The target was the single-stranded DNA-binding protein of Micrococcus terreus.

Target sequence: MAFVGDKTVSGYLVDDPKEVTTRSHKQMVVARLAENRRVMDRETQQWKDGPTTFYDVAVEMRREQLAQNTLASLRKGAHVVVTGGHHVEPVIVNEEPRLNHHIWAKDIAVSLAHTQVQLPAREAEHEPGLDAQDIARQQGQDWGWNPGQDWGGPGR

Starting binder: MSKEELFAAVAKVREYLEKNGKTKSISEVRNGLNQVLGKDYNFSEDDVREIIDMVKDAKTPFELFVLLYAYLKAKQ

The two are predicted to dock like this:
């Protein structure tokens, strides 16, 4: 296993993120990311899919909020940007050498280049009479902007 | 132990289990793991039973890597 450096990769999740729990009740999250690149076919002068690179992504347990948000927010097919420590593992598959790519995520973000997102409705939008300035000020205090509340993912 | 040293230990454990975990007894696996990693880990038979449960639970080699990482990190 060799550390390559910090890396940022854009791609899509090939399966739902999964929780991985040890017997010591330490929780980690794993996901698999496919990075597709488009390349020009010189003969047809059309863009086509290039080789796919797969990354195994882990969210370490000390990043509890990222782990929980990943499980709650993301699913198979989501387009994301992952940043974190990049490690490569040489393996042999069917007598052929290959590299397994790992990213130990510091963040996982929805890619707005591919996906429109809806921010949660603030409770003040359900209370007539408040304006946007009052709502922004109120959410900056102590109750209103809890990232885990009212976040309406695609299944809302 | 550094994160890189821990990753190397996890990779060695996973490789050992891939080659030996289906054909060897708990005691043999214990002895093999303690030889592969050296004296610093000192696996018990209960440790081996727990590791074998991780092998059964993991759906991919990466999931097993992550489970072993969490286990060995807690053990050191």
């Amino acid at each position: 296993m060799a550390f390559v450096g910090d890396k940022t990769v854009s791609g899509y999740l090939v399966d739902d993120p999964k929780e991985v729990t040890t017997r010591s009740h330490k929780q980690m999250v794993v996901a698999r990311l496919a990075e597709n690149r488009r390349v020009m076919d010189r003969e047809t002068q059309q863009w086509k899919d290039g080789p796919t690179t797969f990354y195994d992504v882990a969210v370490e347990m000390r990043r509890e909020q990222l782990a929980q948000n990943t499980l709650a927010s993301l699913r198979k097919g989501a387009h994301v940007v992952v940043t974190g420590g990049h490690h490569v593992e040489p393996v042999i598959v069917n007598e052929e050498p290959r590299l397994n790519h790992h990213i130990w995520a510091k963040d996982i973000a929805v890619s707005l280049a591919h996906t429109q997102v809806q921010l949660p409705a603030r409770e003040a939008e359900h209370e007539p009479g408040l304006d946007a300035q009052d709502i922004a000020r109120q959410q900056g205090q102590d109750w209103g902007w809890n990232p885990g509340q009212d976040w309406g993912g695609p299944g809302r | 132990m550094s994160k890189e040293e821990l990753f190397a230990a996890v990779a060695k454990v996973r490789e050992y289990l891939e080659k030996n975990g289906k054909t060897k007894s708990i005691s043999e696996v214990r002895n093999g793991l303690n030889q592969v990693l050296g004296k610093d880990y000192n696996f018990s038979e209960d440790d081996v039973r727990e590791i074998i449960d991780m092998v059964k639970d993991a759906k991919t080699p990466f999931e097993l890597f992550v489970l072993l990482y969490a286990y060995l990190k807690a053990k050191q």

All structures and binding effects described here were predicted by computer rather than measured.

## Mutant 1

The binder's lysine 59 was changed to tryptophan and tyrosine 71 to phenylalanine. The predicted effect on target engagement was negligible, so the starting design remained the running best. Lys59, in a loop, had only grazed target Lys18, whereas the larger tryptophan lay against Lys18 and Val20. In helix 4, position 71 lost a faint contact with target Thr22. Both sites appeared peripheral.

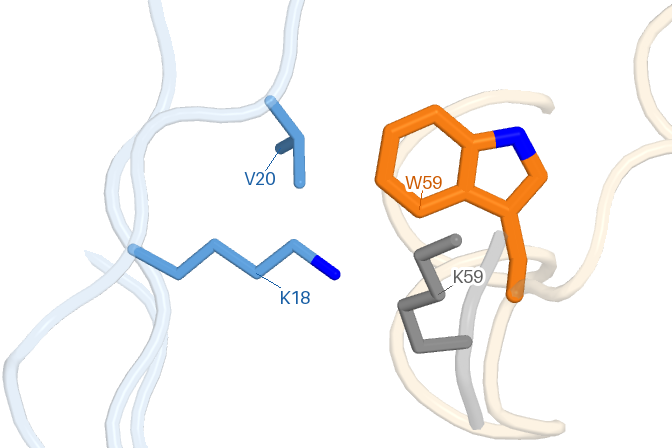
Lysine 59 to tryptophan near target Lys18 and Val20, with the old side chain gray, the new one orange and target residues blue. The close-ups each come from a single predicted structure, whose polar contacts are dashed; a bond that most other predictions lack is treated as absent in the text.

## Mutant 2

Scoring phenylalanine 65 to glutamate with valine 66 to alanine suggested far poorer binding. These helix 4 residues had together covered target Met1, Met28, Val30 and Trp104, and the mutant could not be placed reliably. Adding charge and removing bulk probably both suited this nonpolar patch badly.

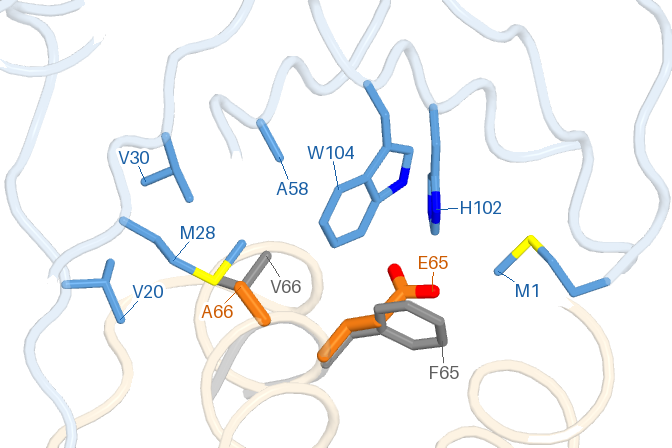
Phenylalanine 65 to glutamate and valine 66 to alanine, overlaid on the earlier pose near target Met1, Met28, Val30 and Trp104.

## Mutant 3

The form with lysine 3 to glutamate and lysine 73 to glutamate was predicted to outperform the running best, and both swaps were carried forward. Both lysines had formed salt bridges with target Glu60, but Lys73, in helix 4, also lay near the like charge of target Arg62. Glu73 rested against target Met61, and binder Tyr69 and Ala70 gained contacts with Met61 and Met28, respectively. Relieved repulsion and closer packing may have outweighed the costs: the bridges were lost, Glu3 in helix 1 sat near the equally negative Glu60, and binder Phe7 left target Met1.

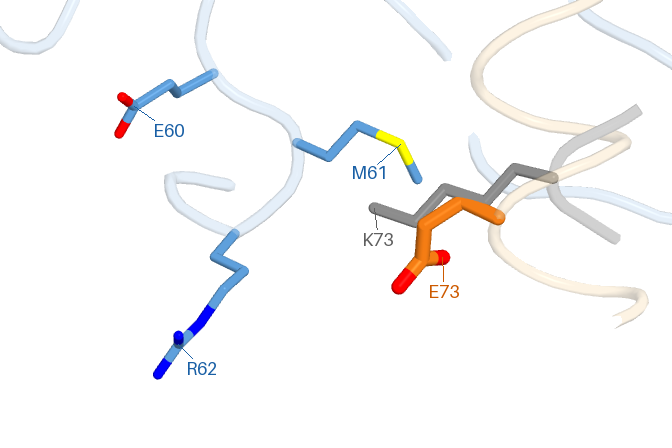
Lysine 73 to glutamate beside target Glu60, Met61 and Arg62.

## Mutant 4

The effect of phenylalanine 62 to asparagine with alanine 70 to tryptophan was a large drop in predicted engagement. Phe62, in helix 4, had lain across target Val30, Asp56, Val57, Ala58 and His102, while Ala70 fitted against Met28 and Met61. The mutant docked differently, with Asn62 at target Ile92 and the Glu95 backbone, and Trp70 against target Met1, Ala2, Glu89 and Pro90. A lost aromatic anchor or crowding at position 70 could have displaced it.

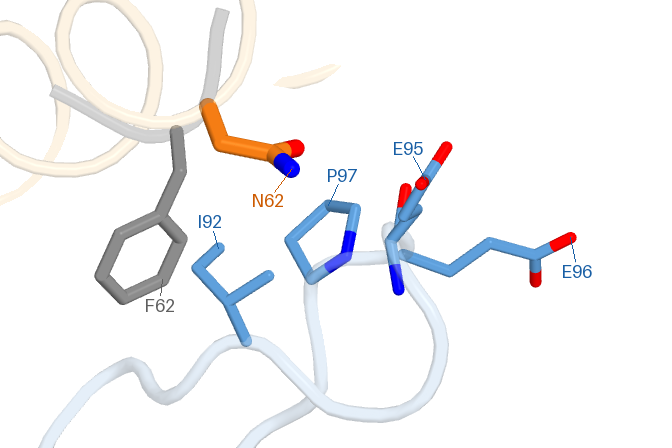
Phenylalanine 62 to asparagine, with the old binder overlaid on the new pose near target Ile92, Glu95, Glu96 and Pro97.

## Mutant 5

Scoring arginine 14 to glutamine with glutamate 50 to histidine suggested much weaker binding. Arg14 in helix 1 had paired with target Glu89, and Glu50 in helix 3 with target Arg23. Neither replacement held a stable contact, and as the pose shifted, binder Tyr69 and Glu73 left target Met61. The charge pairs may have helped to orient the binder.

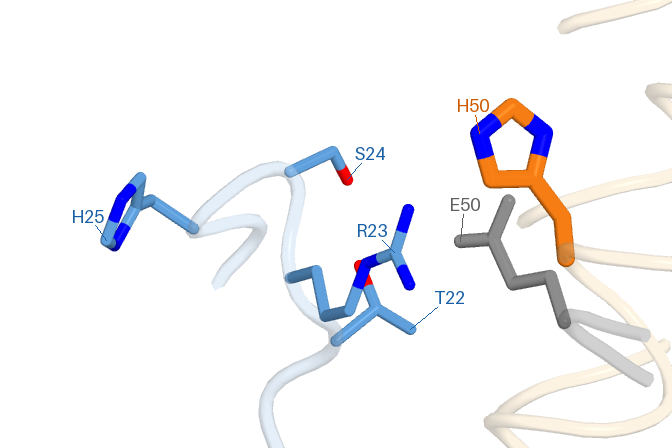
Glutamate 50 to histidine near target Thr22, Arg23, Ser24 and His25.

## Mutant 6

The form with tyrosine 71 to phenylalanine and alanine 74 to tyrosine was predicted to perform on a par with the running best, and was not retained. Neither aromatic residue at position 71 engaged the target consistently. Near the end of helix 4, Tyr74 reached target Lys26, which alanine had not, and binder Glu50 gained a hydrogen bond to the target's Arg23 backbone. These additions brought no clear benefit.

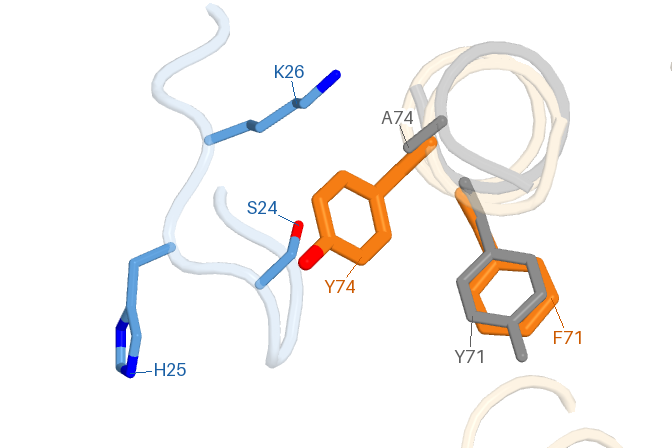
Alanine 74 to tyrosine and tyrosine 71 to phenylalanine near target Ser24, His25 and Lys26.

## Mutant 7

With glutamate 50 to histidine and phenylalanine 62 to tryptophan, predicted engagement fell far below that of the running best. His50 touched target Arg23 but lost the salt bridge. Trp62 kept the phenylalanine's partners, adding target Trp104 and a hydrogen bond to the Val57 backbone. These richer contacts did not explain the decline, which could have come from either swap.

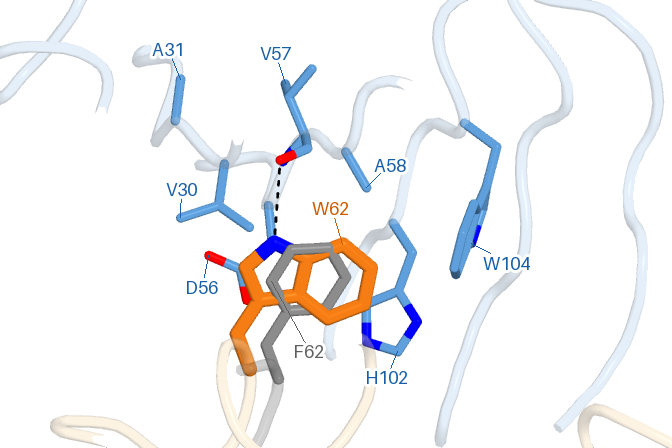
Phenylalanine 62 to tryptophan among target Val30, Asp56, Val57, Ala58, His102 and Trp104.

## Mutant 8

Scoring phenylalanine 7 to methionine with glutamate 63 to aspartate suggested far poorer binding. Met7, in helix 1, still met target His87 and Trp104, and Asp63, in helix 4, kept the salt bridge to target Lys18 and the contact with Val20. The unchanged partners left the result unexplained, although a flexible methionine might fit those rings less well than phenylalanine.

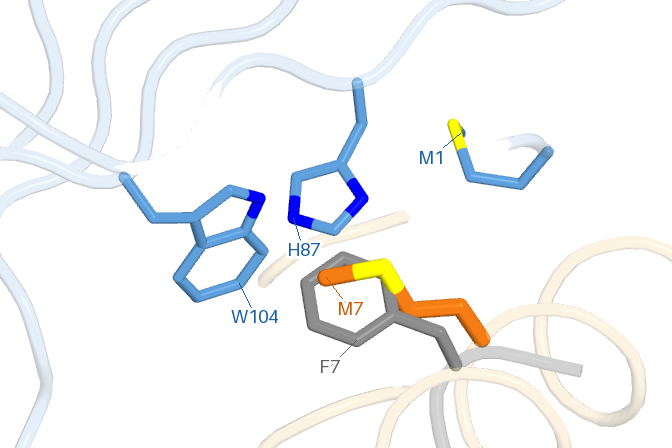
Phenylalanine 7 to methionine beside target Met1, His87 and Trp104.

## Mutant 9

The form with methionine 54 to asparagine and valine 66 to tryptophan was predicted to perform far worse than the running best. No dependable binding arrangement emerged. Met54, in helix 3, had rested on target Thr22, and Val66 against target Met28, Val30 and Trp104. Given the earlier result with alanine, position 66 might require an intermediate size, though neither swap there was tested alone.

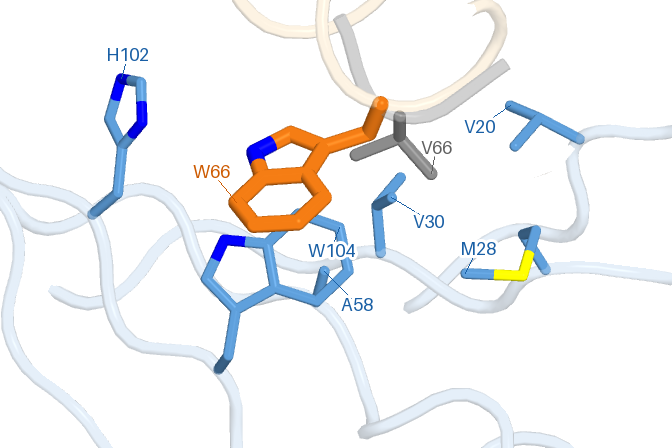
Valine 66 to tryptophan, overlaid on the earlier pose near target Met28, Val30 and Trp104.

## Mutant 10

Phenylalanine 62 to asparagine with glutamate 73 to methionine sharply reduced predicted engagement. The binder's position became uncertain, so neither the phenylalanine's broad contact around target Val30 and Ala58 nor the glutamate's contact with Met61 had a clear replacement. As in mutant 4, a small polar residue probably could not stand in for the ring.

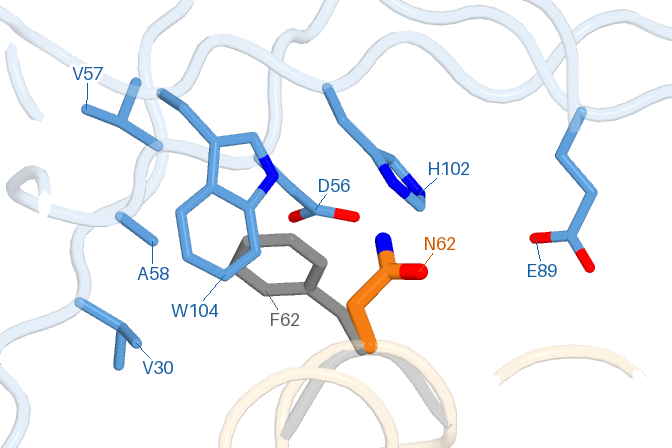
Phenylalanine 62 to asparagine, overlaid on the earlier pose near target Val30, Ala58, His102 and Trp104.

## Mutant 11

Scoring methionine 54 to arginine with alanine 70 to valine suggested much poorer binding. The contacts of Met54 with target Thr22, and of Ala70 with target Met28 and Met61, gave way to an unresolved complex. Arginine may have been repelled by target Arg23, or valine, like tryptophan before it, may have been too bulky.

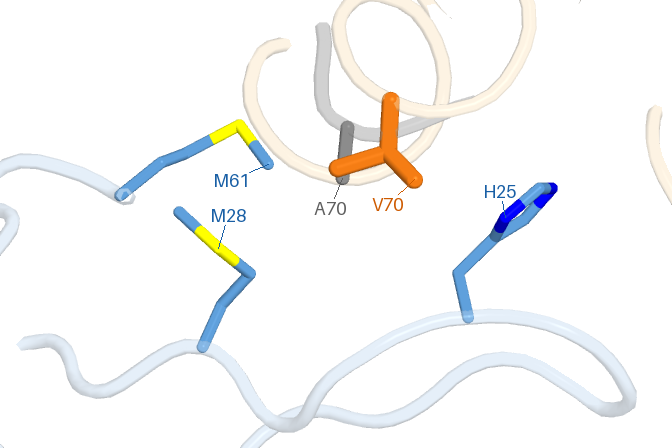
Alanine 70 to valine, overlaid on the earlier pose near target His25, Met28 and Met61.

## Mutant 12

The form with glutamate 50 to methionine and glutamate 63 to leucine was predicted to perform worse than the running best. Met50 lay against target Arg23 without pairing with its charge. Leu63 gave up the bridge to target Lys18 and only brushed Val20, while binder Tyr69 lost target Met61. Nonpolar side chains seemed poor substitutes beside these basic residues.

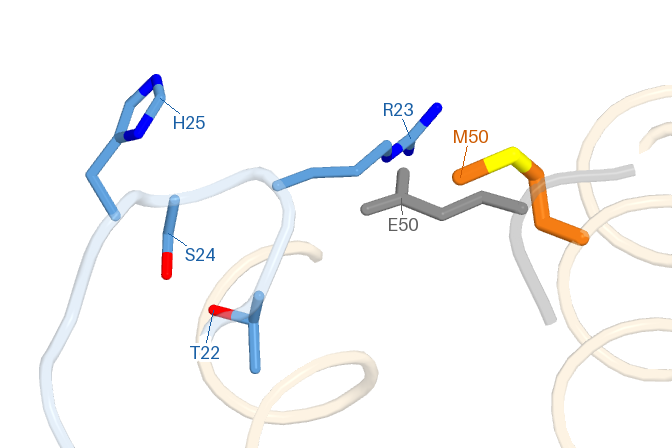
Glutamate 50 to methionine near target Thr22, Arg23, Ser24 and His25.

## Mutant 13

The predicted effect of glutamate 50 to leucine with phenylalanine 62 to tryptophan was a steep loss of engagement. No credible placement was found. Leucine could not reproduce the salt bridge to target Arg23, and tryptophan may have been oversized for the site around target Val30 and Ala58. As in mutant 7, the two effects could not be separated.

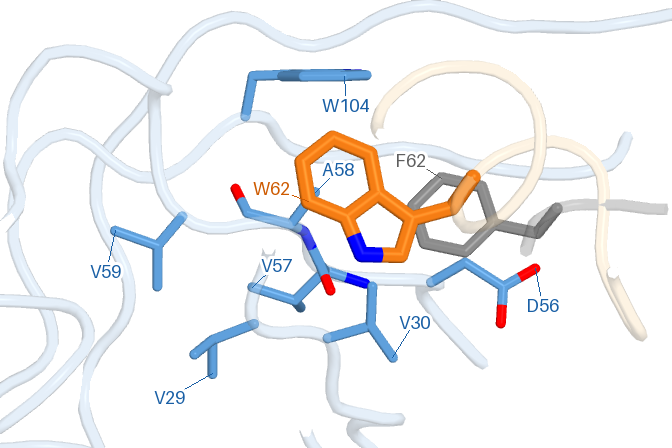
Phenylalanine 62 to tryptophan, overlaid on the earlier pose near target Val30, Asp56, Val57, Ala58 and Trp104.

## Mutant 14

Scoring methionine 54 to histidine with tyrosine 71 to isoleucine suggested better binding, and this mutant became the running best. His54 only skimmed target Thr21 and Thr22, but Ile71 settled against Thr22, which the tyrosine had not steadily reached. Binder Glu50 also met Thr22, Asp47 bridged to target Arg23, and Phe7 regained target Met1, although Glu73 lost target Met61. The pair may have allowed a closer fit around Thr22.

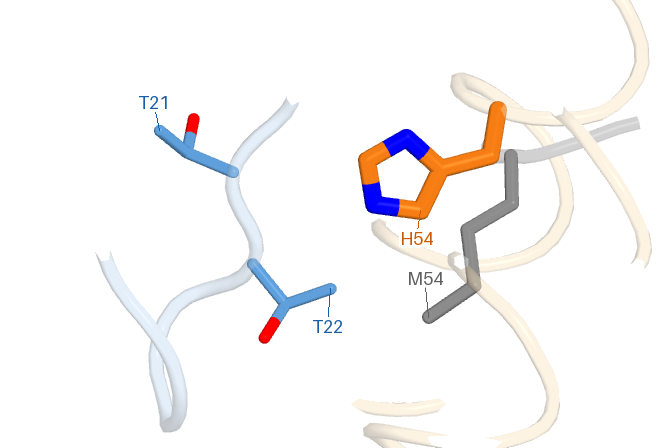
Methionine 54 to histidine beside target Thr21 and Thr22.

## Mutant 15

The form with glutamate 50 to serine and tyrosine 69 to isoleucine was predicted to fall far short of the running best. Its docking was indeterminate. Glu50 had engaged target Thr22 and Arg23, holding the latter by charge and a backbone hydrogen bond, while Tyr69 in helix 4 had spanned target Met61 and Trp104. Both replacements probably lacked the necessary reach.

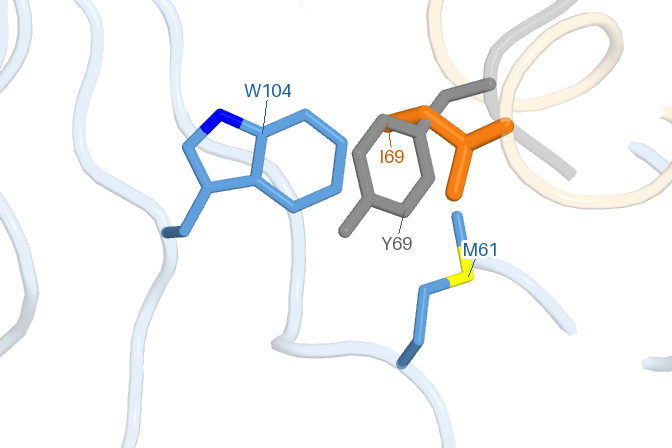
Tyrosine 69 to isoleucine, overlaid on the earlier pose near target Met61 and Trp104.

## Mutant 16

With glutamate 45 to aspartate and leucine 64 to glutamate, predicted engagement improved on the running best, and both swaps were kept. Neither position, in helices 3 and 4 respectively, had a stable target contact before or after, so the effect was presumably indirect. The backbone of binder Met1 gained a hydrogen bond to target Arg62, and binder Glu3 hydrogen-bonded to target His87 and lay against Trp104. Meanwhile, binder Asp47 and Glu50 lost their bridges to target Arg23, and Glu50 its packing against Thr22.

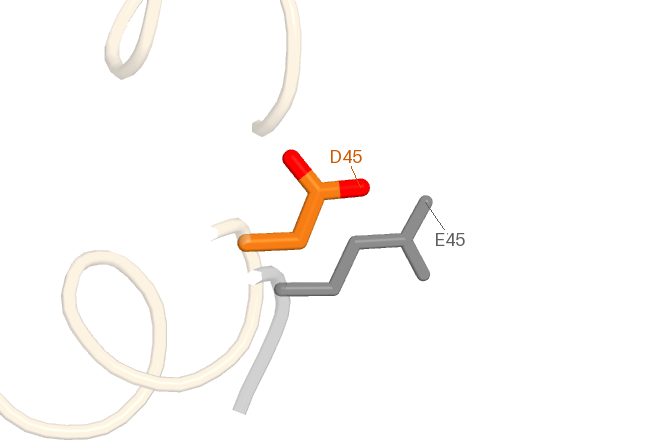
Glutamate 45 to aspartate, with the old binder overlaid on the new pose and no target residue close enough to draw.

## The resulting design

The best design overall was mutant 16, which included the swaps from mutants 3 and 14. Its interface was modelled with confidence, and its predicted binding was far better than that of the starting design.

Final binder: MSEEELFAAVAKVREYLEKNGKTKSISEVRNGLNQVLGKDYNFSDDDVREIIDHVKDAKTPFEEFVLLYAILEAKQ

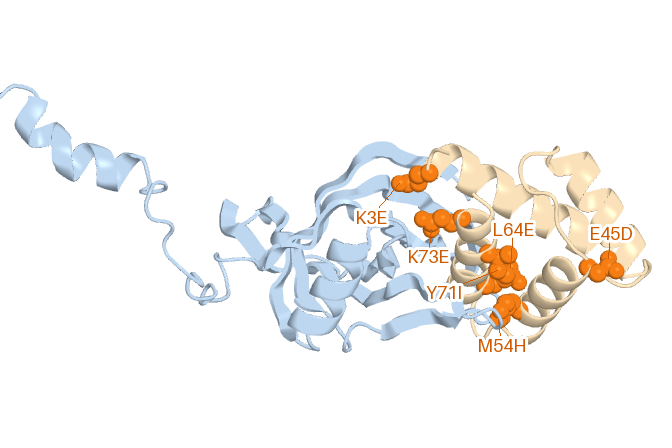
The final complex, with the target pale blue, the binder pale orange and side chains that differ from the start as orange spheres.

Because swaps came in pairs, preferences at single positions remained inferences. The predictions favored a largely nonpolar helix 4 face over the target's strands around Met28, Val30, Ala58 and Trp104. On the binder, this meant aromatic Phe62, Phe65 and Tyr69, a medium-sized Val66 and a small Ala70. Binder Phe7 extended this face to target Met1 and His87, while Leu67 and Ile71 covered target Thr22.

Around that core, the predictions favored polar partners. Binder Arg14 paired with target Glu89, Asp53 with Arg23, and Glu73 with Arg62, while Glu3 hydrogen-bonded to His87. Binder Glu50 and His54 held the target's Thr22 to Ser24 segment, where the final glutamate used hydrogen bonds rather than a salt bridge. The changes to avoid were those that recurred among poorer predictions: replacing Glu50, Phe62 or Glu63, resizing Val66, and enlarging Ala70. Added aromatic bulk at positions 59 and 74 brought no evident gain.